Client: The target is a DUF4878 domain-containing protein from an unclassified Campylobacter: MKKLLSFATLAIMFVACGSDTPDVVVKKCYNAFFEGDAKQFAKCFYFQSEDERREYTKRLTEDLSYIKTKIVEKGGIKSIETNILDISESKAKVSSVITHNNGRTENHKMNLTKINNTWYMDEKF

The starting nanobody, numbered sequentially like the target, is: QVQLQESGGGLVQAGGSLRLSCAASGYSISIYDIGWYRQAPGKEREFVAAITRGGSTNYADSVKGRFTISRDNAKNTVYLQMNSLKPEDTAVYYCAAEPPGMPYGIYWGQGTQVTVSS

Structure prediction before any mutation:
């Protein structure tokens, strides 16, 4: 009895834990961006092929190294807060407030699309 | 690194039109989102319009219906068509290259002056 329940419970919980909500996705993606983690940031977007993902990751690696230098010059990032503005089965809108250590804030808005039960950042608005 | 150069500014009468260009060199713009921003004397820089690498567009409320942003990746250039210009559109216009999905300009042009007379 315990073995059957444990197996079924683990399988259900593993599948249910396989996707983040849109606001969590944006927060994780922005953290990867500001930390210069091009590989993790590239996973935030949907690609038709692995070749496209590799090309994007290569170009992004160069850009994020530069961006990280500029962020460090400005004192770095203090916090990232995200909120869902709108959500449907396959589309979401998320707002973000990025606070820098010097107290400056930036507000951003992002559209997301759900593909194969995973939320991807689509386009800013 | 991407280097951006704006052009197409000038003096125009109210109701007129201008087309701004943002030409990029050093790197392809095909993987960047491109934004247009403007700054009038004594005012803070403000968002005008943006076009994503996928071609989707977004506009400030003050320019919707009058301005159109477009991109030509083969020419490595982004355009801002400005119609029905008003004196309050007078500003220095800047383009910026932004990482995909981040409205966070990392490369900026030097700006082009647009002056709309009544």
């Amino acid at each position: 009895m315990k073995k059957l329940l444990s197996f079924a419970t683990l399988a259900i919980m593993f599948v249910a834990c396989g996707s983040d909500t849109p606001d969590v996705v944006v927060k994780k993606c922005y953290n990867a961006f500001f930390e210069g983690d091009a590989k993790q940031f590239a996973k935030c977007f949907y690609f038709q092929s692995e070749d496209e993902r590799r090309e994007y990751t290569k170009r992004l690696t160069e850009d994020l190294s530069y961006i990280k230098t500029k962020i460090v010059e400005k004192g770095g990032i203090k916090s990232i807060e995200t909120n869902i503005l709108d959500i449907s089965e396959s589309k979401a809108k998320v707002s973000s407030v990025i606070t820098h250590n010097n107290g400056r804030t930036e507000n951003h808005k992002m559209n997301l699309t759900k593909i194969n039960n995973t939320w991807y950042m689509d386009e800013k608005f | 690194q991407v280097q951006l150069q704006e052009s197409g500014g000038g003096l125009v009468q109210a109701g007129g039109s201008l087309r701004l260009s943002c030409a990029a060199s050093g790197y392809s713009i095909s993987i960047y989102d491109i934004g247009w921003y403007r700054q009038a004397p004594g005012k803070e820089r403000e968002f005008v319009a943006a076009i994503t690498r996928g071609g989707s567009t977004n506009y400030a409320d003050s320019v919707k219906g009058r301005f159109t942003i477009s991109r030509d990746n083969a020419k490595n250039t982004v355009y801002l068509q400005m119609n029905s210009l008003k004196p309050e559109d007078t500003a220095v216009y800047y383009c910026a290259a932004e990482p995909p999905g981040m409205p966070y300009g990392i490369y900026w042009g030097q700006g082009t002056q647009v002056t709309v007379s009544s």

Consultant: All complexes here are computer models, and the binding outcomes drawn from them are predictions, not measurements.

Client: Does I34V, in the binder's CDR1, increase binding, decrease it or leave it unchanged?

Consultant: Predicted binding is essentially unchanged. Neither isoleucine nor the smaller valine keeps contact with the target. Target K124 gains a hydrogen bond from the binder's M102 backbone and loses its packing against binder D33. The starting design remains our reference.

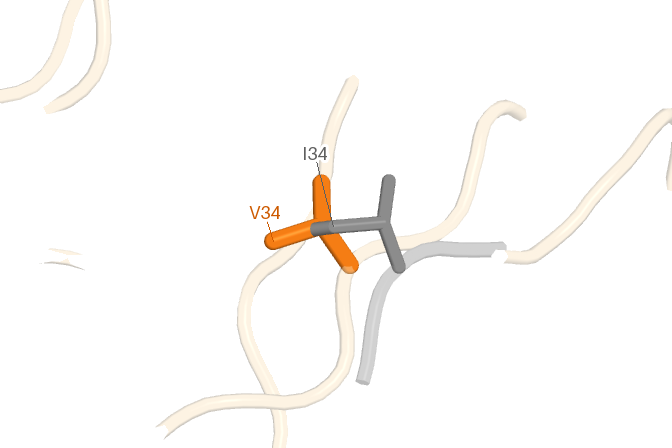
Binder mutation I34V, with no target residue near enough to draw; close-ups show old side chains gray, new ones orange and target residues blue. The close-ups each come from a single predicted structure, whose polar contacts are dashed; some don't hold up in repeat predictions, and the text doesn't count them.

Client: Suppose CDR3 carries G101W. Is this a poorer binder?

Consultant: Yes, a poorer one is predicted. The glycine lies in glancing contact with target Y30, F45 and M110. Tryptophan may be too large for that space, though the variant cannot be placed reliably enough to show a clash.

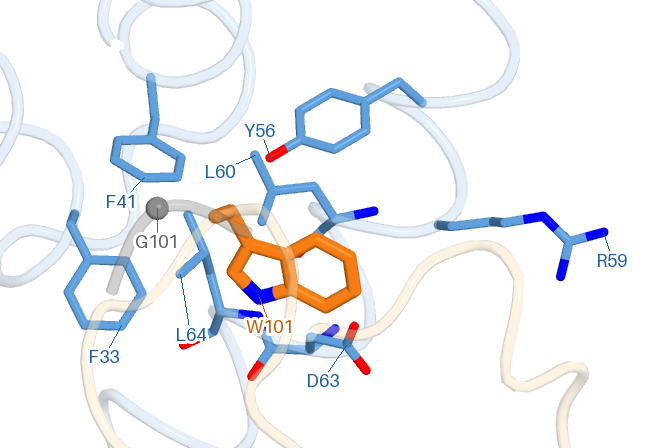
G101W overlaid on the reference pose, with target residues including F33, F41, Y56 and L60.

Client: What is the net effect of D33N in CDR1?

Consultant: A net loss in predicted binding. The aspartate packs against target K124 and forms a salt bridge with it. Asparagine has a similar shape but no charge, so losing that bridge may contribute, but the variant's position on the target is uncertain.

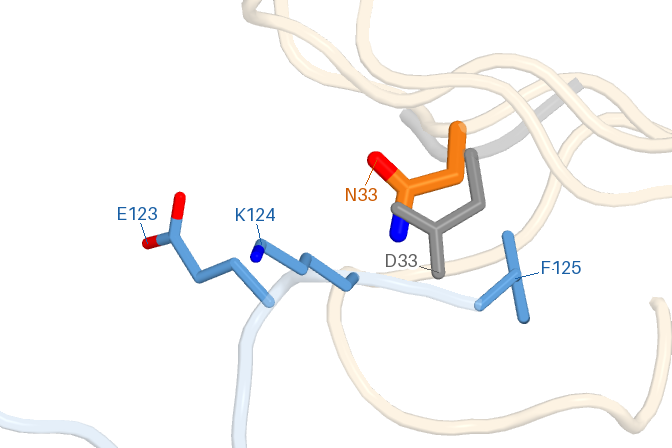
D33N beside target E123, K124 and F125.

Client: How would you classify Y27S, also in CDR1?

Consultant: Binding is computed to stay about the same. The tyrosine hydrogen-bonds to target E62, whereas the short serine makes no lasting contact. Binder T52 also loses its hydrogen bond to target E123. Neither bond appears essential here, and the reference stands.

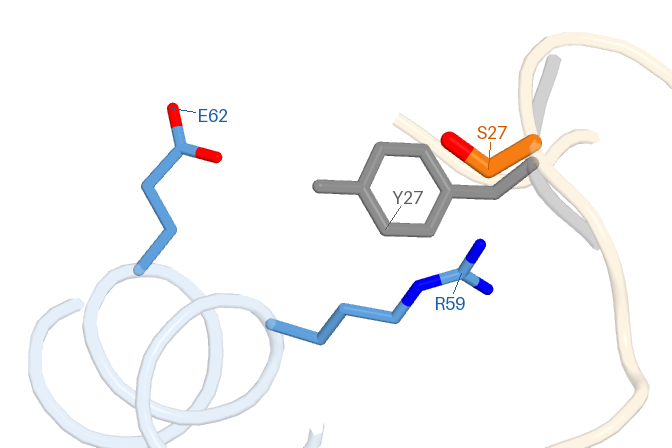
Y27S with target R59 and E62.

Client: Would S28D, next door, make a poorer binder?

Consultant: Yes, according to the prediction. The serine only grazes target R59. An aspartate could in principle pair with that arginine, but no dependable pose emerges, and the contacts leave the loss unexplained.

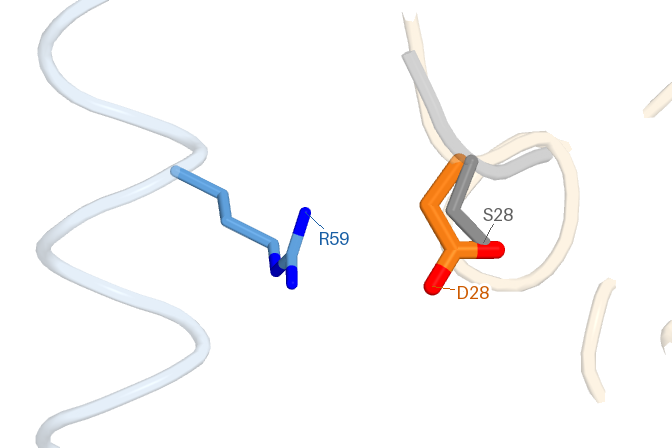
S28D superimposed on the reference pose, near target R59.

Client: What does P100I in CDR3 do overall?

Consultant: It has no net predicted effect. Isoleucine packs against target F45 and Y56 as proline does, and its backbone hydrogen-bonds to Y56. Nearby, binder P103 picks up target F33 and F34, while P99 lets go of target F33 and M102 of target Y30. Either nonpolar residue seems to suit these aromatic rings. The reference keeps proline.

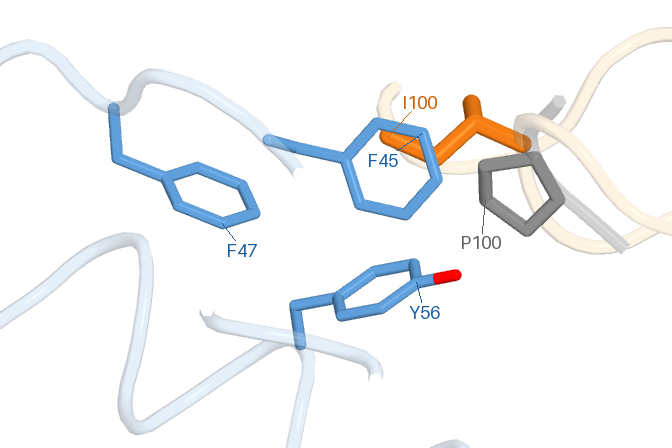
P100I with target F45, F47 and Y56.

Client: Does R53V in CDR2 raise binding, lower it or neither?

Consultant: It lowers predicted binding. The arginine brushes target F45 and F47. Valine is hydrophobic like those rings, but may be too short to reach them. With no reliable placement for the variant, that remains a guess.

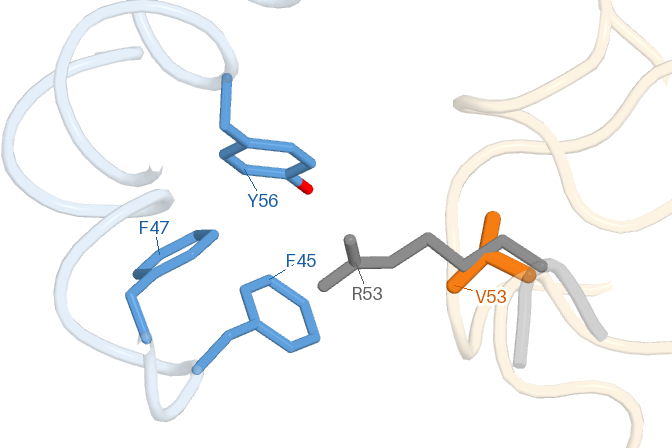
R53V overlaid on the reference pose, with target F45, F47 and Y56.

Client: With I31E in CDR1, would the binder be poorer?

Consultant: Yes, it is expected to be. The isoleucine rests against target R59, and the glutamate variant has no convincing pose. My inference is that nonpolar packing suits this spot better than a negative charge, especially with target E55 and D63 nearby.

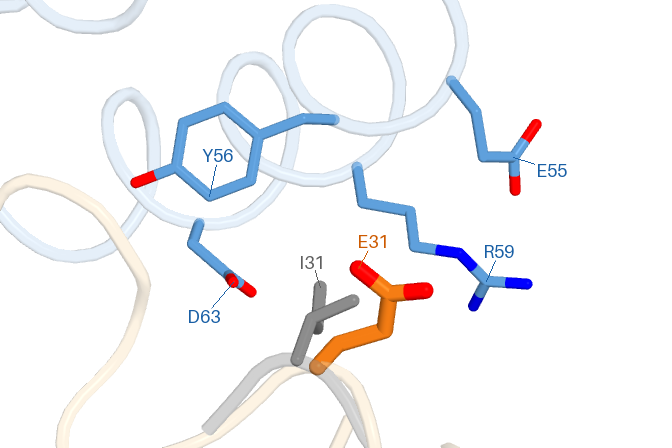
I31E placed on the reference pose, with target E55, Y56, R59 and D63.

Client: And the net result of R53N?

Consultant: A modelled loss in binding. Asparagine, like valine, leaves the pose uncertain, where arginine lightly touches target F45 and F47. Since both a polar and a nonpolar replacement fare worse, arginine's length or positive charge probably matters.

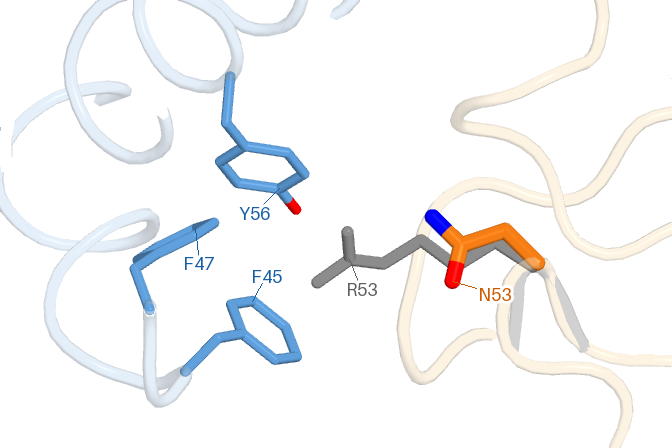
R53N superimposed on the reference pose, with target F45, F47 and Y56.

Client: Is binding increased, decreased or unchanged by G54R in CDR2?

Consultant: Increased, in the prediction. Glycine scarcely reaches target E123, but arginine packs against it and forms a salt bridge with target D122. A long, positive side chain plausibly complements this acidic pair. Binder M102 also gains a backbone hydrogen bond to target K124, and binder I106 packs against target Y66. The G54R design becomes the reference.

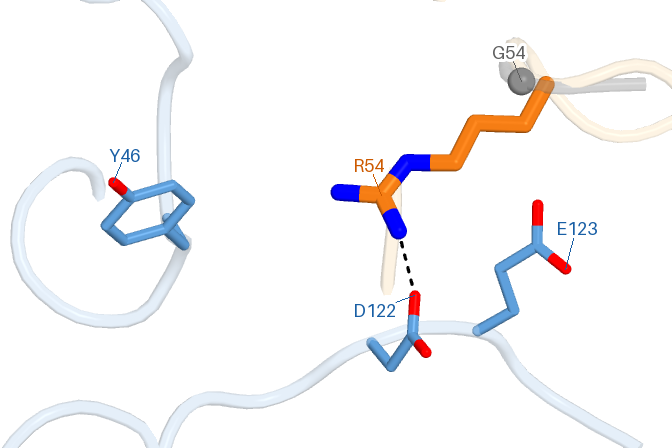
G54R with target Y46, D122 and E123.

Client: Suppose we add I106K in CDR3. Is it poorer than this reference?

Consultant: Yes, it is modelled as poorer. Isoleucine packs against Y66 and I67 on a target helix, while lysine only skims Y66. This greasy surface likely disfavors a charged side chain. Binder D33 also loses its salt bridge to target K124, and binder T52 its hydrogen bond to target E123.

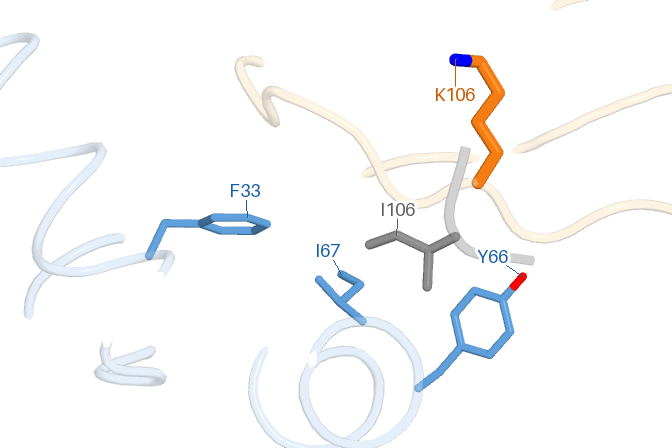
I106K with target F33, Y66 and I67.

Client: What is the net effect of giving the reference E98D in CDR3?

Consultant: A predicted net loss. Glutamate forms a salt bridge with target K124, which aspartate hardly reaches. The charge is the same, so being one carbon shorter is the likely problem. Binder D33 loses its own bridge to that lysine, and binder Y32 parts from target D63.

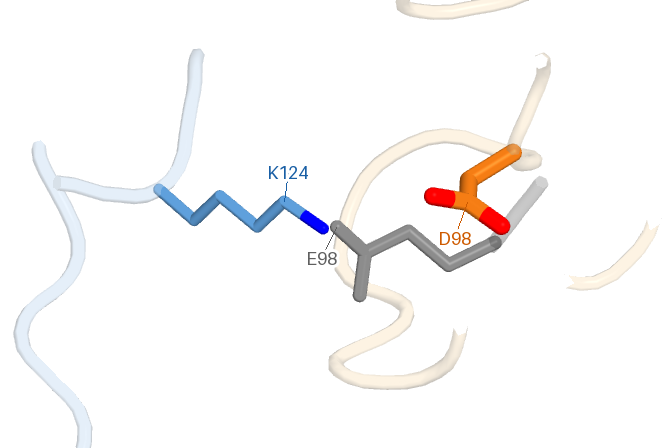
E98D with target K124.

Client: How do you classify G101D?

Consultant: As a decrease in computed binding. Glycine sits lightly against target Y30, F45, M110 and K124; aspartate holds no contact, and the binder shifts. Binder Y104 gains a hydrogen bond to target K74, but binder Y32 and S56 lose theirs to target D63 and E123. Together with the tryptophan result, this suggests that the loop needs glycine's small size or flexibility.

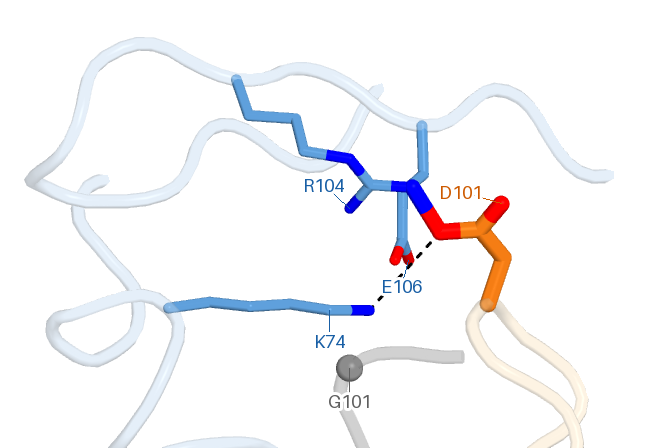
G101D, with the reference binder overlaid on the new pose, near target K74, R104 and E106.

Client: Would Y104L in CDR3 leave a poorer binder?

Consultant: Yes, by prediction. Tyrosine packs against target F34 and E106 and hydrogen-bonds to target H100 and E106. Leucine packs against target F33 instead and has no hydroxyl for such bonds. The site appears to prefer a ring with a polar tip.

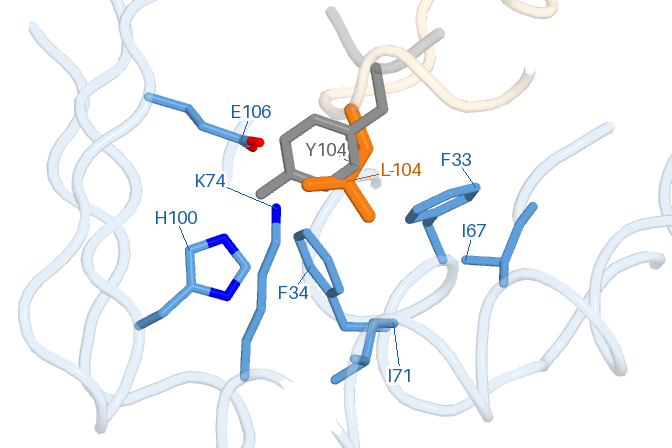
Y104L with target residues including F33, F34, H100 and E106.

Client: What net change comes from G105R, also in CDR3?

Consultant: A large predicted gain. Glycine has no lasting contact, and arginine merely grazes target K74, so direct contact does not explain it. The binder repositions: its framework V2 now packs against target Y66, I31 against target L60 and A50 against target F125. Binder D33 gives up its salt bridge to target K124, and Y32 its packing against target D63. The benefit may come from this new seating. The design with G54R and G105R is now the reference.

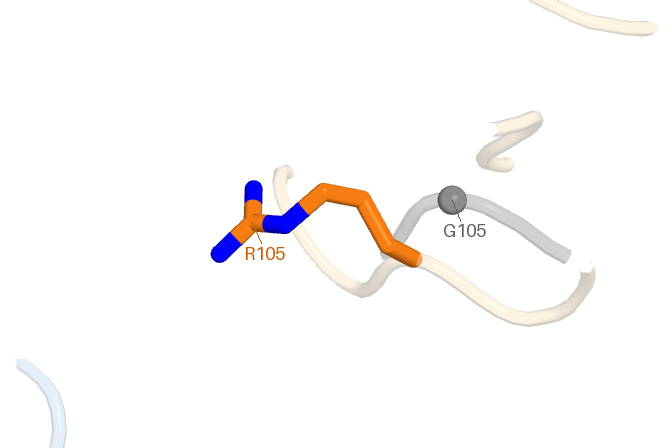
G105R, with no target residue near enough to draw.

Client: On this reference, does I34V increase binding, decrease it or leave it unchanged?

Consultant: It sharply decreases predicted binding. Again, neither residue holds a target contact. Binder Y27 gains packing against target R59 and E62, and E98 a salt bridge to target K124. However, binder V2 leaves target Y66, S56 stops packing against K124, and T52 loses its hydrogen bond to the target's E123 backbone. Perhaps I34 supports the loops from within, in a way this pose needs and the starting one does not.

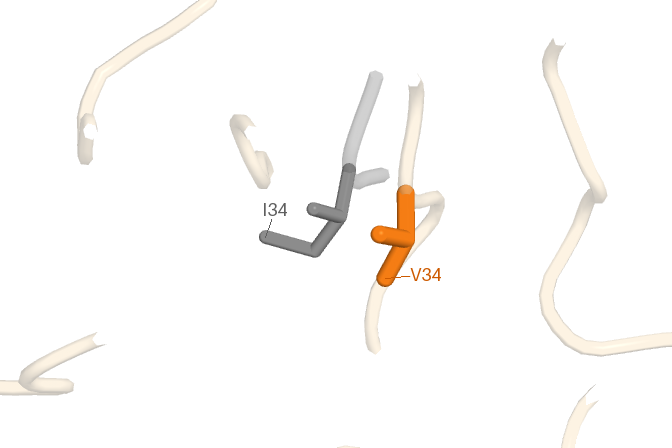
I34V in the G54R and G105R background, with no target residue close enough to show.

Client: Suppose CDR2 carries N58D. Is the binder poorer?

Consultant: Yes, far poorer in the model. Both side chains pack against target F125, but the pose moves. Binder R54 gains a salt bridge to target D122 and Y104 gains packing, while V2, I31 and T52 lose their holds on target Y66, L60 and the E123 backbone, respectively. A negative charge may be unwelcome beside this phenylalanine, which ends the modelled chain.

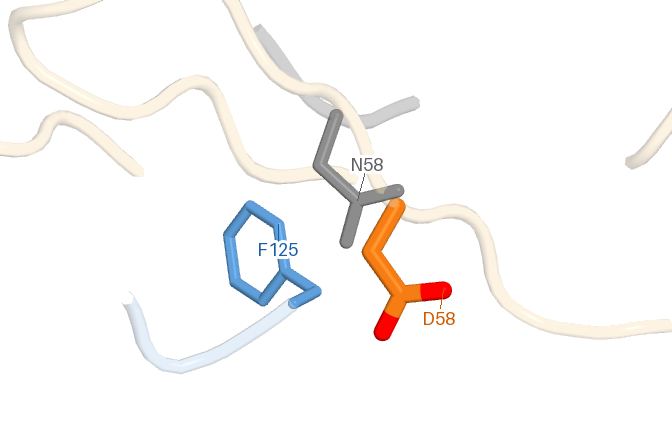
N58D with target F125.

Client: What is the net effect of D33N on the current reference?

Consultant: A large net loss is predicted. Here aspartate has no stable target contact, while asparagine packs against target F125 and the binder shifts. Binder I31 trades target L60 for E55, V2 leaves target Y66, and T52 loses its bond to the target's E123 backbone. D33N hurts whether or not the reference has the D33 salt bridge, so that bridge cannot be the whole explanation. The aspartate may also help organize the binder's loops.

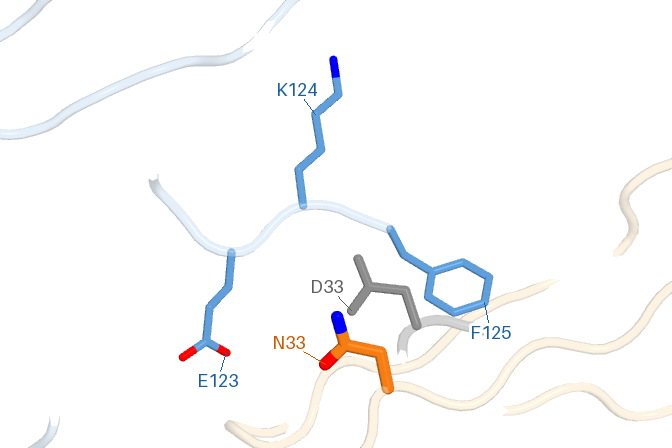
D33N in the G54R and G105R background, with target E123, K124 and F125.

Client: Which design is best overall?

Consultant: The one carrying G54R and G105R. Its predicted binding is far better than the starting design's, with moderate confidence in the interface.

Its sequence is: QVQLQESGGGLVQAGGSLRLSCAASGYSISIYDIGWYRQAPGKEREFVAAITRRGSTNYADSVKGRFTISRDNAKNTVYLQMNSLKPEDTAVYYCAAEPPGMPYRIYWGQGTQVTVSS

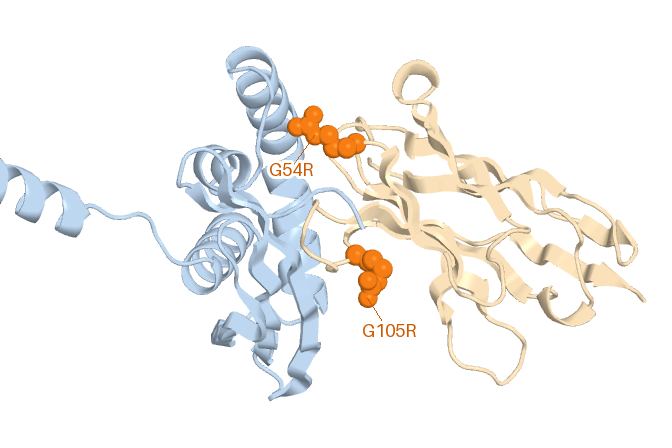
The whole final complex, with the target pale blue, the binder pale orange and the mutated R54 and R105 side chains as orange spheres.

Client: What does this target want from a binder?

Consultant: The predictions favor a largely nonpolar CDR3 against its aromatic surface. Binder M102, though never mutated, packs against target Y30, F33, F34 and F41, with P99 and P100 alongside. Position 101 is best left as glycine, whose backbone hydrogen-bonds to target Y30. Tyrosine suits 104, near target F34 and H100, and a hydrophobic residue suits 106, against target I67. Arginine is favored at 105, apparently for the pose it brings.

In CDR2, they favor long, positive side chains at 53 and 54. In the final model both arginines form salt bridges with target E123, and R54 also pairs with target E52. Neutral T52, S56 and N58 hold the target's tail, E123 to F125. In CDR1, nonpolar I31 rests against target Y56, R59 and L60, while Y32 hydrogen-bonds to target D63.

The models argue against acidic residues at binder positions 28, 31, 58 and 101, bulk at 101, lysine at 106, and shorter side chains at 53, 98 and 104. They also favor keeping D33 and I34, although neither steadily touches the target in the final pose. Tolerance at 27 and 100 is seen only in the starting design and, as I34V shows, may not survive a change of pose.